Student: The target is a carrier domain-containing protein from Actinomycetes: MWDESFGELLRKHLPLLESGDELTPDLSLRDFGLDSMGMVSLLSSLEDMYGVRFVDDALNDDNFATPETLWNALAAMR

The starting nanobody, numbered sequentially, is: QVQLQESGGGLVQAGGSLRLSCAASGSTFSIDIGGWYRQAPGKQREFVAISYRDLKKYAGSVKGRFTISRDNAKNTVYLQMNSLEPEDTAVYYCNVEIAGVQYWGQGTQVTVSA

Backbone model:
């Protein structure tokens, strides 16, 4: 499961997720407001927060599908 | 003040090619994120392509036909559009981020005739 900082950052990029809603591992990020510019902004913020650098085809729909897939992509680089 | 100069639009026959350019001026900072969006009459603006460093992403409808690139020395983002189809007809907008601030171009018309 992801840490608190990851969850807080992710909520900032999900304008359609209300404060009372649960951030579940399989929640569709696109359905809750993550668009392509948001993906880049979120990716940049993750790089800064965790000291990593995404490469290759990291900006893809699979990585940014859910909190779990994004966390796994990040963890694989740490 | 940052200003964006878009160019390269126009009328082209189906199967043809166009190259859009979006040059940023008025800032000492380079484009961090460069992207292209389009809006056809009566439709919502839709994502076409985005570039961040060496990372790129394309809309499914244009993947394999369009290529985003940029020249940091000229502070310019390009969209090479090949194998154009009538469905590609739209106003194309460049969208860039420079030093944390986003800017939108005025749009350039691309019309693809059958």
């Amino acid at each position: 499961m992801w840490d608190e900082s990851f969850g807080e950052l992710l909520r900032k990029h999900l304008p359609l997720l209300e404060s009372g809603d649960e951030l579940t591992p399989d929640l569709s990020l696109r359905d809750f407001g993550l668009d392509s510019m948001g993906m880049v902004s979120l990716l940049s913020s993750l790089e800064d927060m965790y000291g990593v650098r995404f490469v290759d085809d990291a900006l893809n729909d699979d990585n940014f599908a859910t909190p779990e897939t994004l966390w796994n992509a990040l963890a694989a680089m740490r | 003040q940052v200003q964006l100069q878009e160019s390269g639009g126009g009328l082209v026959q189906a199967g043809g090619s166009l190259r859009l350019s979006c040059a940023a001026s008025g800032s000492t900072f380079s484009i961090d994120i460069g992207g292209w969006y389009r809006q056809a009459p009566g439709k919502q603006r839709e994502f076409v392509a985005i570039s961040y460093r060496d990372l790129k992403k394309y809309a499914g409808s244009v993947k394999g036909r369009f290529t985003i690139s940029r020249d940091n020395a000229k502070n310019t983002v390009y969209l090479q559009m090949n194998s154009l189809e009538p469905e590609d007809t739209a106003v194309y907008y460049c969208n860039v981020e420079i030093a944390g601030v986003q800017y939108w171009g005025q749009g350039t018309q691309v019309t693809v005739s059958a």

Tutor: All structures and binding effects here are model predictions, not experimental findings.

Student: The binder's Gln102, in CDR3, rests against target Met37. Does p.Gln102His push affinity up or down?

Tutor: Neither direction, by prediction, so the working design stays. Histidine meets the same methionine and apparently adds little.

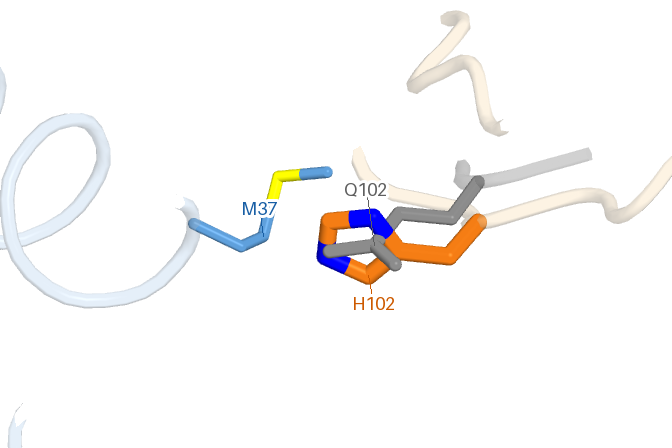
p.Gln102His beside target Met37, with the old side chain gray, the new one orange and the target blue. The close-ups each come from a single predicted structure, whose polar contacts are dashed; the text goes by what most predictions agree on, which may be fewer bonds.

Student: Ile50, in CDR2, packs against target Met37 and Val40. Would p.Ile50Arg be preferred over the working design?

Tutor: No, the working design is predicted to bind far better. The variant has no reliable pose, probably because a long, charged side chain suits that greasy patch poorly.

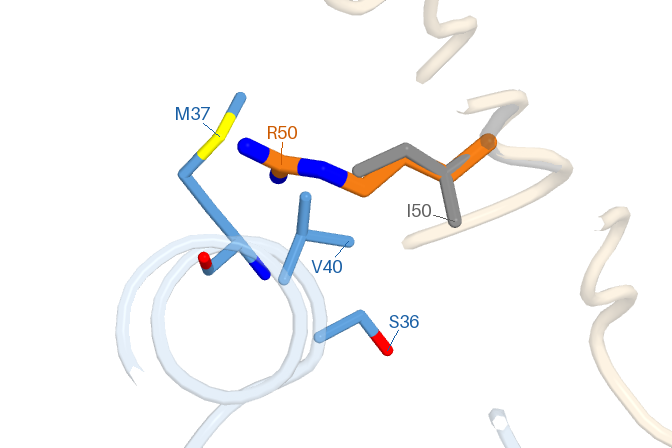
p.Ile50Arg overlaid on the earlier pose, with target Ser36, Met37 and Val40.

Student: Is p.Ile50Phe/p.Arg53Asn worth it? Besides Ile50's packing, it involves binder Arg53, which salt-bridges target Glu47, hydrogen-bonds to the target's Phe54 backbone and lies against the target's own, like-charged Arg53.

Tutor: Probably not; predicted binding falls sharply, with no dependable pose. Asparagine cannot form that salt bridge and phenylalanine may fit badly, but their effects are inseparable here.

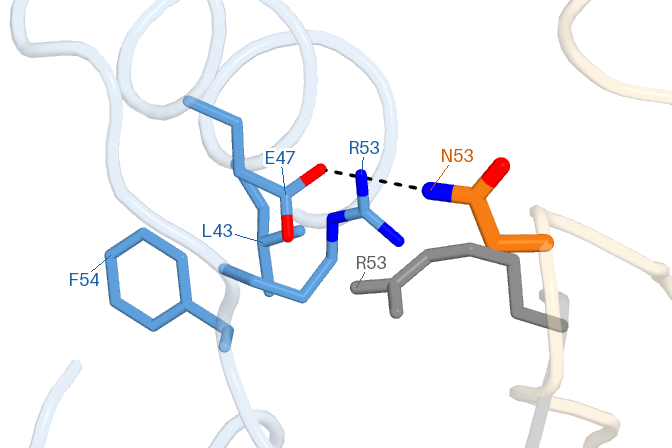
p.Arg53Asn with target Leu43, Glu47, Arg53 and Phe54.

Student: Leu55, in CDR2, nestles among target Leu43, Phe54, Val55 and Leu59. Does p.Leu55Val reduce affinity?

Tutor: Yes, greatly, in the prediction, and the model cannot place the binder convincingly. Valine is shorter and branches nearer the backbone, so it likely cannot fill this hydrophobic pocket.

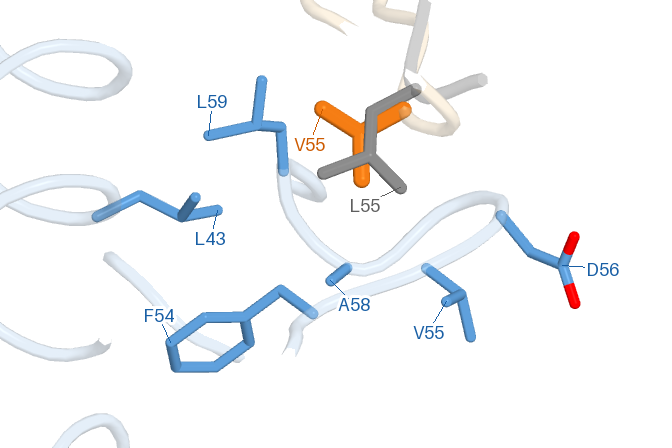
p.Leu55Val with target Leu43, Phe54, Val55, Asp56, Ala58 and Leu59.

Student: Ile33, in CDR1, touches target Met37 and Val40. Give me a call on p.Ile33Val: keep, cut or indifferent?

Tutor: Keep; predicted binding improves, making this the working design. Valine retains both contacts, while binder Tyr52 loses target Ser44. The contacts don't explain the gain.

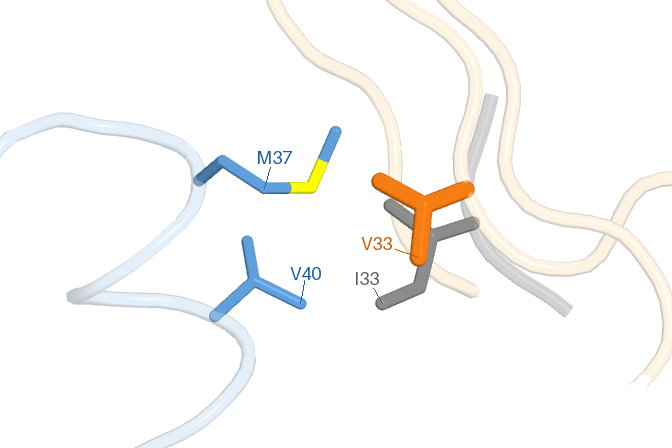
p.Ile33Val with target Met37 and Val40.

Student: In CDR2, Tyr52 lies on target Val40 and Leu43, and Lys56 grazes target Leu59. Lys57 packs against target Met39 and Leu59 and pairs with Asp61, near the like-charged Arg30. Would p.Tyr52Asp/p.Lys56Ser/p.Lys57Glu strengthen the grip?

Tutor: No, the modelled grip is far weaker, and no trustworthy pose emerges. Plausibly, aspartate suits the hydrophobic surface poorly and glutamate repels target Asp61.

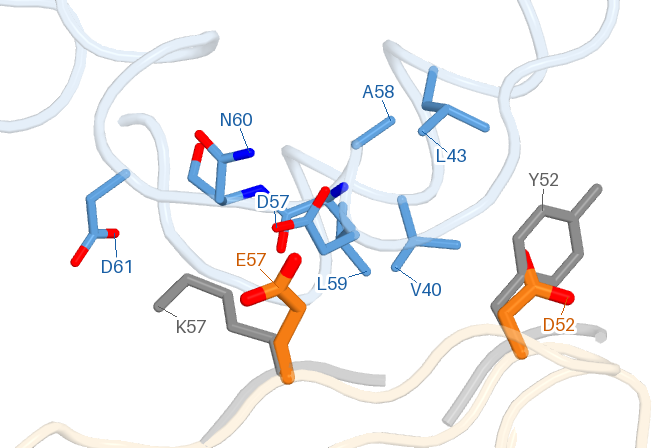
p.Lys57Glu and p.Tyr52Asp overlaid on the earlier pose, with target Val40, Leu43 and Asp57 through Asp61.

Student: Asp32, in CDR1, has no steady target contact, and Gln102 touches target Met37. Which way does p.Asp32Thr/p.Gln102His move affinity?

Tutor: Up, the model predicts, and both changes join the working design. His102 stays on target Met37, which gains binder Tyr37 and Asn95 but loses Val33. Tyr37 also hydrogen-bonds to target Ser36. The binder may be seating differently. Histidine alone was neutral earlier, but threonine is never tested alone, so credit goes to the pair.

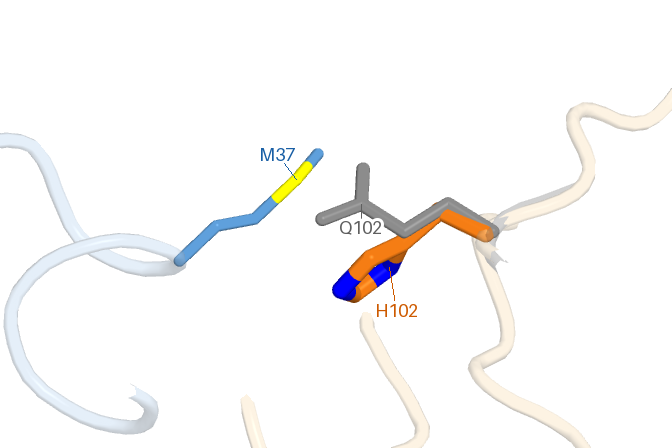
p.Gln102His with target Met37.

Student: Ile50 now touches target Ser36 and Val40, and Leu55 occupies its pocket. Is p.Ile50Leu/p.Leu55Tyr preferable to the working design?

Tutor: No, it is predicted to be far worse, without a credible pose. Tyrosine may overfill the pocket, and leucine's different branching may spoil the fit at 50.

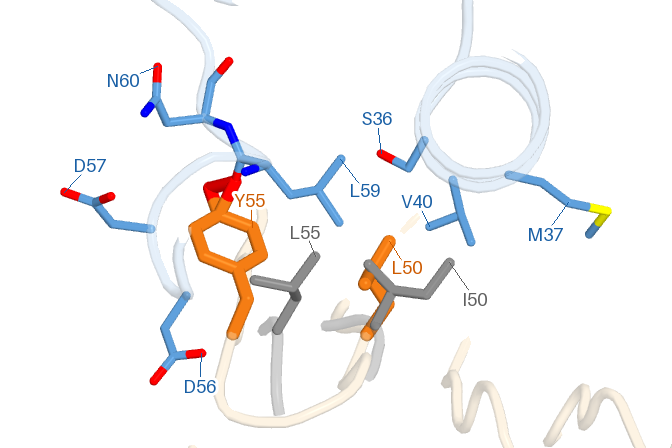
p.Leu55Tyr and p.Ile50Leu with target Ser36, Met37, Val40, Asp56, Asp57, Leu59 and Asn60.

Student: Lys57 still pairs with target Asp61, and His102 touches target Met37. I'm thinking about p.Lys57Met/p.His102Ile. Worth it?

Tutor: Probably not; binding is predicted to fall. Methionine packs against target Met39, Leu59 and Asn60 but forfeits the salt bridge. Binder Ile102, Tyr37 and Trp104 are all off target Met37, though Val33 returns to it. Losses at either site could be responsible.

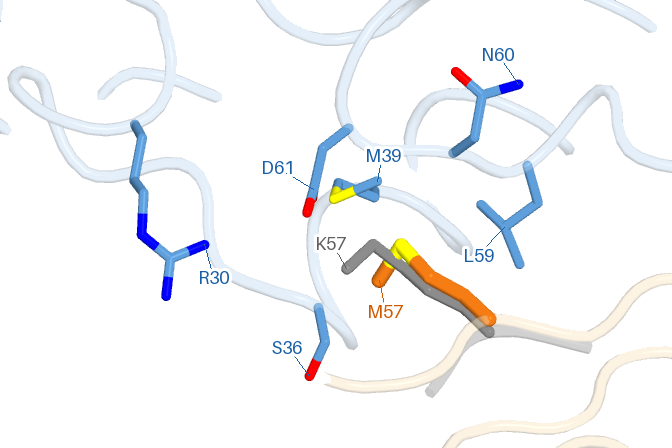
p.Lys57Met with target Arg30, Ser36, Met39, Leu59, Asn60 and Asp61.

Student: Binder Ser30 in CDR1 and Glu97 in CDR3 lack steady contacts, while Lys57 sits between target Arg30 and Asp61. Does p.Ser30Gly/p.Lys57Tyr/p.Glu97Leu reduce affinity?

Tutor: No, it raises predicted affinity, and all three enter the working design. Tyr57 hydrogen-bonds to target Arg30 and Asp61 and packs against Met39, Leu59, Asn60 and Asp61. A neutral hydroxyl can serve both charges without lysine's repulsion from arginine. That is a plausible reason, although Gly30 and Leu97, still without steady contacts, could help indirectly.

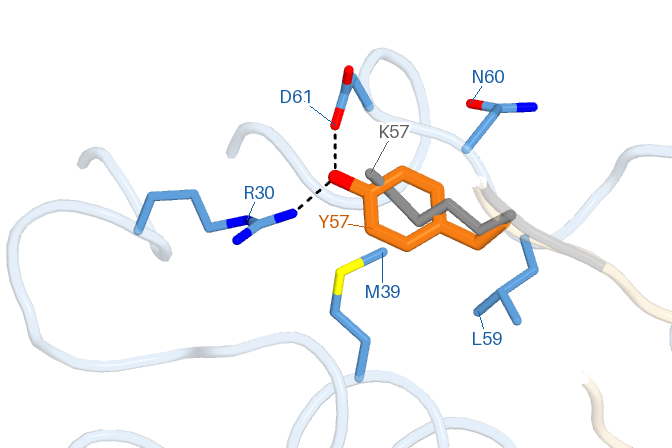
p.Lys57Tyr with target Arg30, Met39, Leu59, Asn60 and Asp61.

Student: Binder Arg53 still holds target Glu47 and the Phe54 backbone. Keep, cut or indifferent on p.Arg53Gly?

Tutor: Cut; modelled binding worsens. Glycine makes no lasting contact, though binder Tyr52 now touches target Glu47. Arginine's bonds seem to outweigh any repulsion from the target's Arg53.

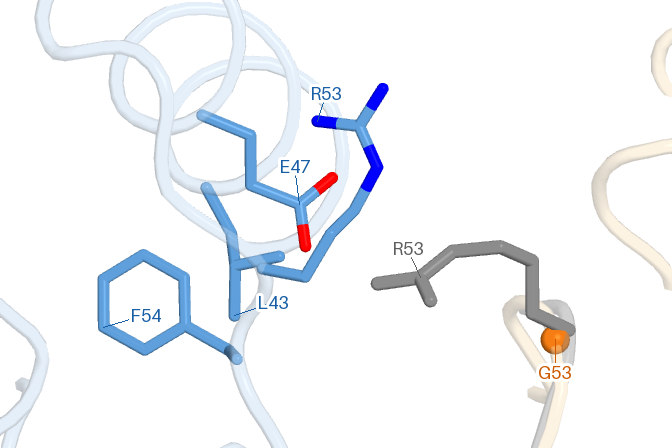
p.Arg53Gly with target Leu43, Glu47, Arg53 and Phe54.

Student: Tyr52 now covers target Val40, Leu43 and Ser44, hydrogen-bonding to the serine. Leu55 fills its pocket, and Tyr57 links target Arg30 and Asp61. Would p.Tyr52Val/p.Leu55Glu/p.Tyr57Thr tighten the grip?

Tutor: No, predicted binding is much weaker and the pose is uncertain. Removing two rings while putting a charge in a hydrophobic pocket offers several likely causes.

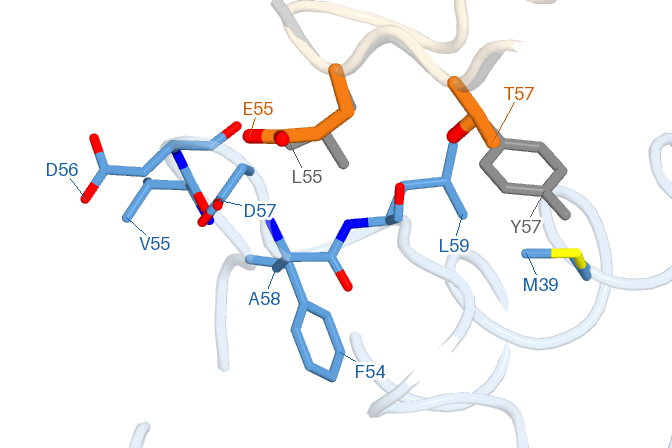
p.Leu55Glu and p.Tyr57Thr overlaid on the earlier pose, with target Met39 and Phe54 through Leu59.

Student: Val33 touches target Val40, and Ile50 spans target Ser36, Met37 and Val40. Does p.Val33Ile/p.Ile50Leu send affinity up or down?

Tutor: Down, steeply, by prediction. Ile33 reaches target Met37 and Val40, and Tyr57 gains target Ser36, but Leu50 keeps only Val40. Isoleucine's shape probably matters at 50, though undoing the earlier gain at 33 may also cost something.

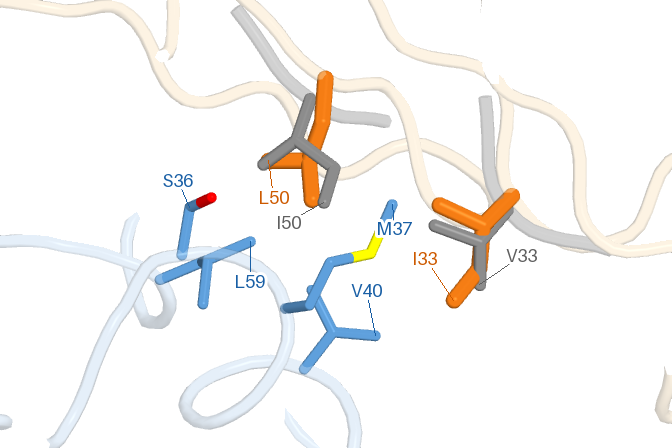
p.Ile50Leu and p.Val33Ile with target Ser36, Met37, Val40 and Leu59.

Student: With Ile50 on that same patch and Tyr57 bonded to target Arg30 and Asp61, would p.Ile50Phe/p.Tyr57Ile be preferred?

Tutor: No, the working design is predicted to bind far better, and the variant finds no convincing pose. Isoleucine cannot supply tyrosine's hydrogen bonds, and the ring at 50 may compound the loss.

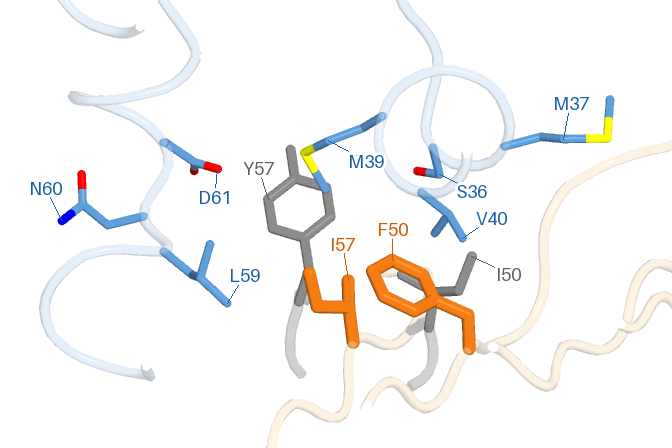
p.Tyr57Ile and p.Ile50Phe with target Ser36, Met37, Met39, Val40, Leu59, Asn60 and Asp61.

Student: Ile50 and His102 both touch target Met37. Is p.Ile50Tyr/p.His102Phe worthwhile?

Tutor: Probably not; a drop in binding is predicted. Both rings keep their predecessors' contacts, and Tyr52 gains target Glu47. However, binder Tyr37 and Asn95 leave target Met37, and Tyr37's hydrogen bond to target Ser36 goes. A ring can apparently fit at 50, but the pair's added bulk may displace neighbors.

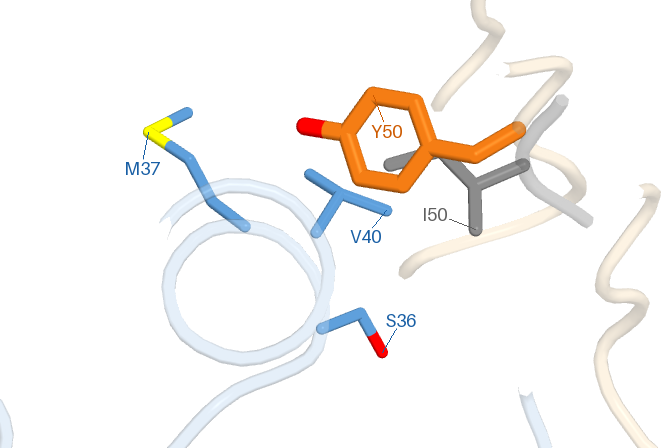
p.Ile50Tyr with target Ser36, Met37 and Val40.

Student: Leu55 still contacts target Leu43, Phe54, Val55 and Leu59. Does p.Leu55Ile lower affinity?

Tutor: Yes, the computed loss is large. Isoleucine touches target Val55, Asp56 and Leu59 but misses Leu43 and Phe54. Like valine, it branches early, suggesting that this pocket needs leucine's reach as well as its greasiness.

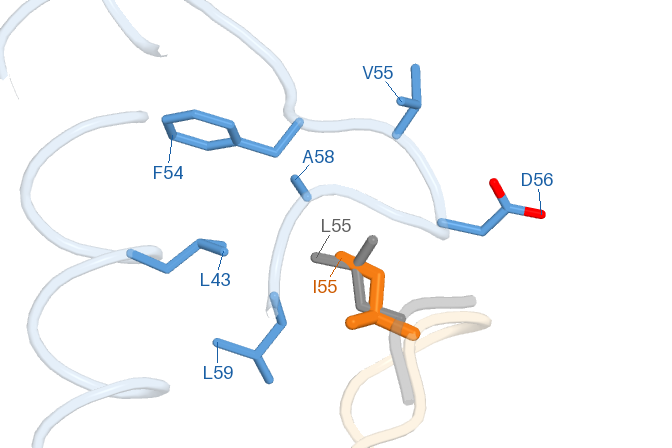
p.Leu55Ile with target Leu43, Phe54, Val55, Asp56, Ala58 and Leu59.

Student: Val101, in CDR3, makes no steady target contact. What's your call on p.Val101Thr?

Tutor: Indifferent; predicted binding is flat, so valine stays. Threonine is similar in size and doesn't engage the target either.

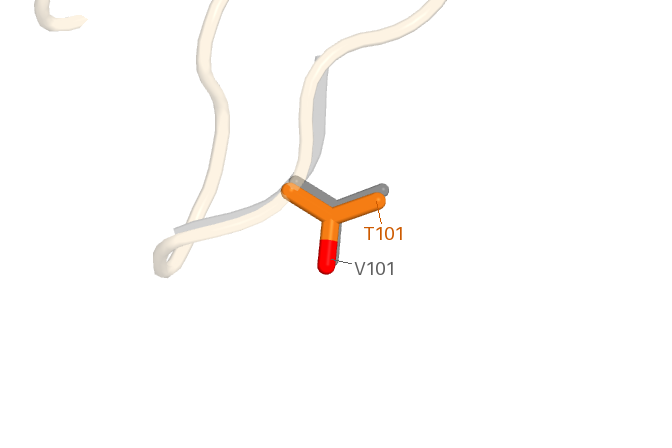
p.Val101Thr, with no target residue close enough to draw.

Student: Which design comes out best?

Tutor: The one carrying p.Ser30Gly/p.Asp32Thr/p.Ile33Val/p.Lys57Tyr/p.Glu97Leu/p.Gln102His. It is predicted to bind far better than the start, with a confidently modelled interface: QVQLQESGGGLVQAGGSLRLSCAASGSTFGITVGGWYRQAPGKQREFVAISYRDLKYYAGSVKGRFTISRDNAKNTVYLQMNSLEPEDTAVYYCNVLIAGVHYWGQGTQVTVSA

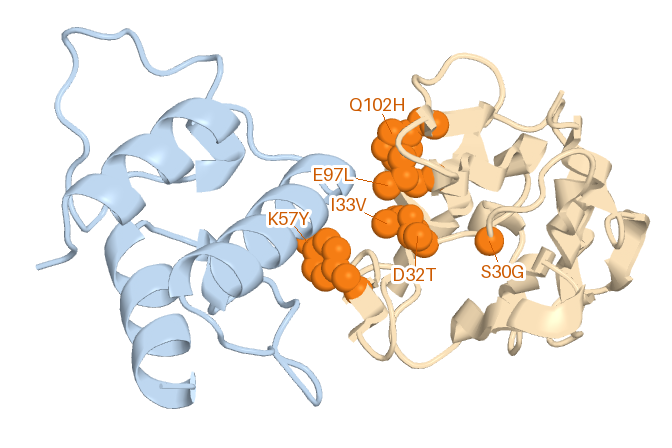
The final complex, with the target pale blue, the binder pale orange and side chains differing from the start as orange spheres.

Student: What does this target want from a binder?

Tutor: The predictions favor a closely fitted hydrophobic center, supplied largely by CDR2. Leu55 fills the pocket formed by target Leu43, Phe54, Val55 and Leu59. Ile50 covers target Ser36, Met37 and Val40, and valine beats isoleucine at neighboring binder position 33. Tyr52 lays its ring on target Val40 and Leu43 and bonds to Ser44.

At the edges, they favor matched polar groups: binder Arg53 for target Glu47 and the Phe54 backbone, and Tyr57 between target Arg30 and Asp61. Binder Tyr37, Asn95, His102 and Trp104 surround target Met37, while Phe47 and Tyr37 meet target Ser36. The support for Tyr52, Tyr57 and His102 comes from combined changes, so it is less direct.

They disfavor charge in the hydrophobic center, stripping the side chain from binder position 53, and replacing Ile50 or Leu55, even with a close chemical relative.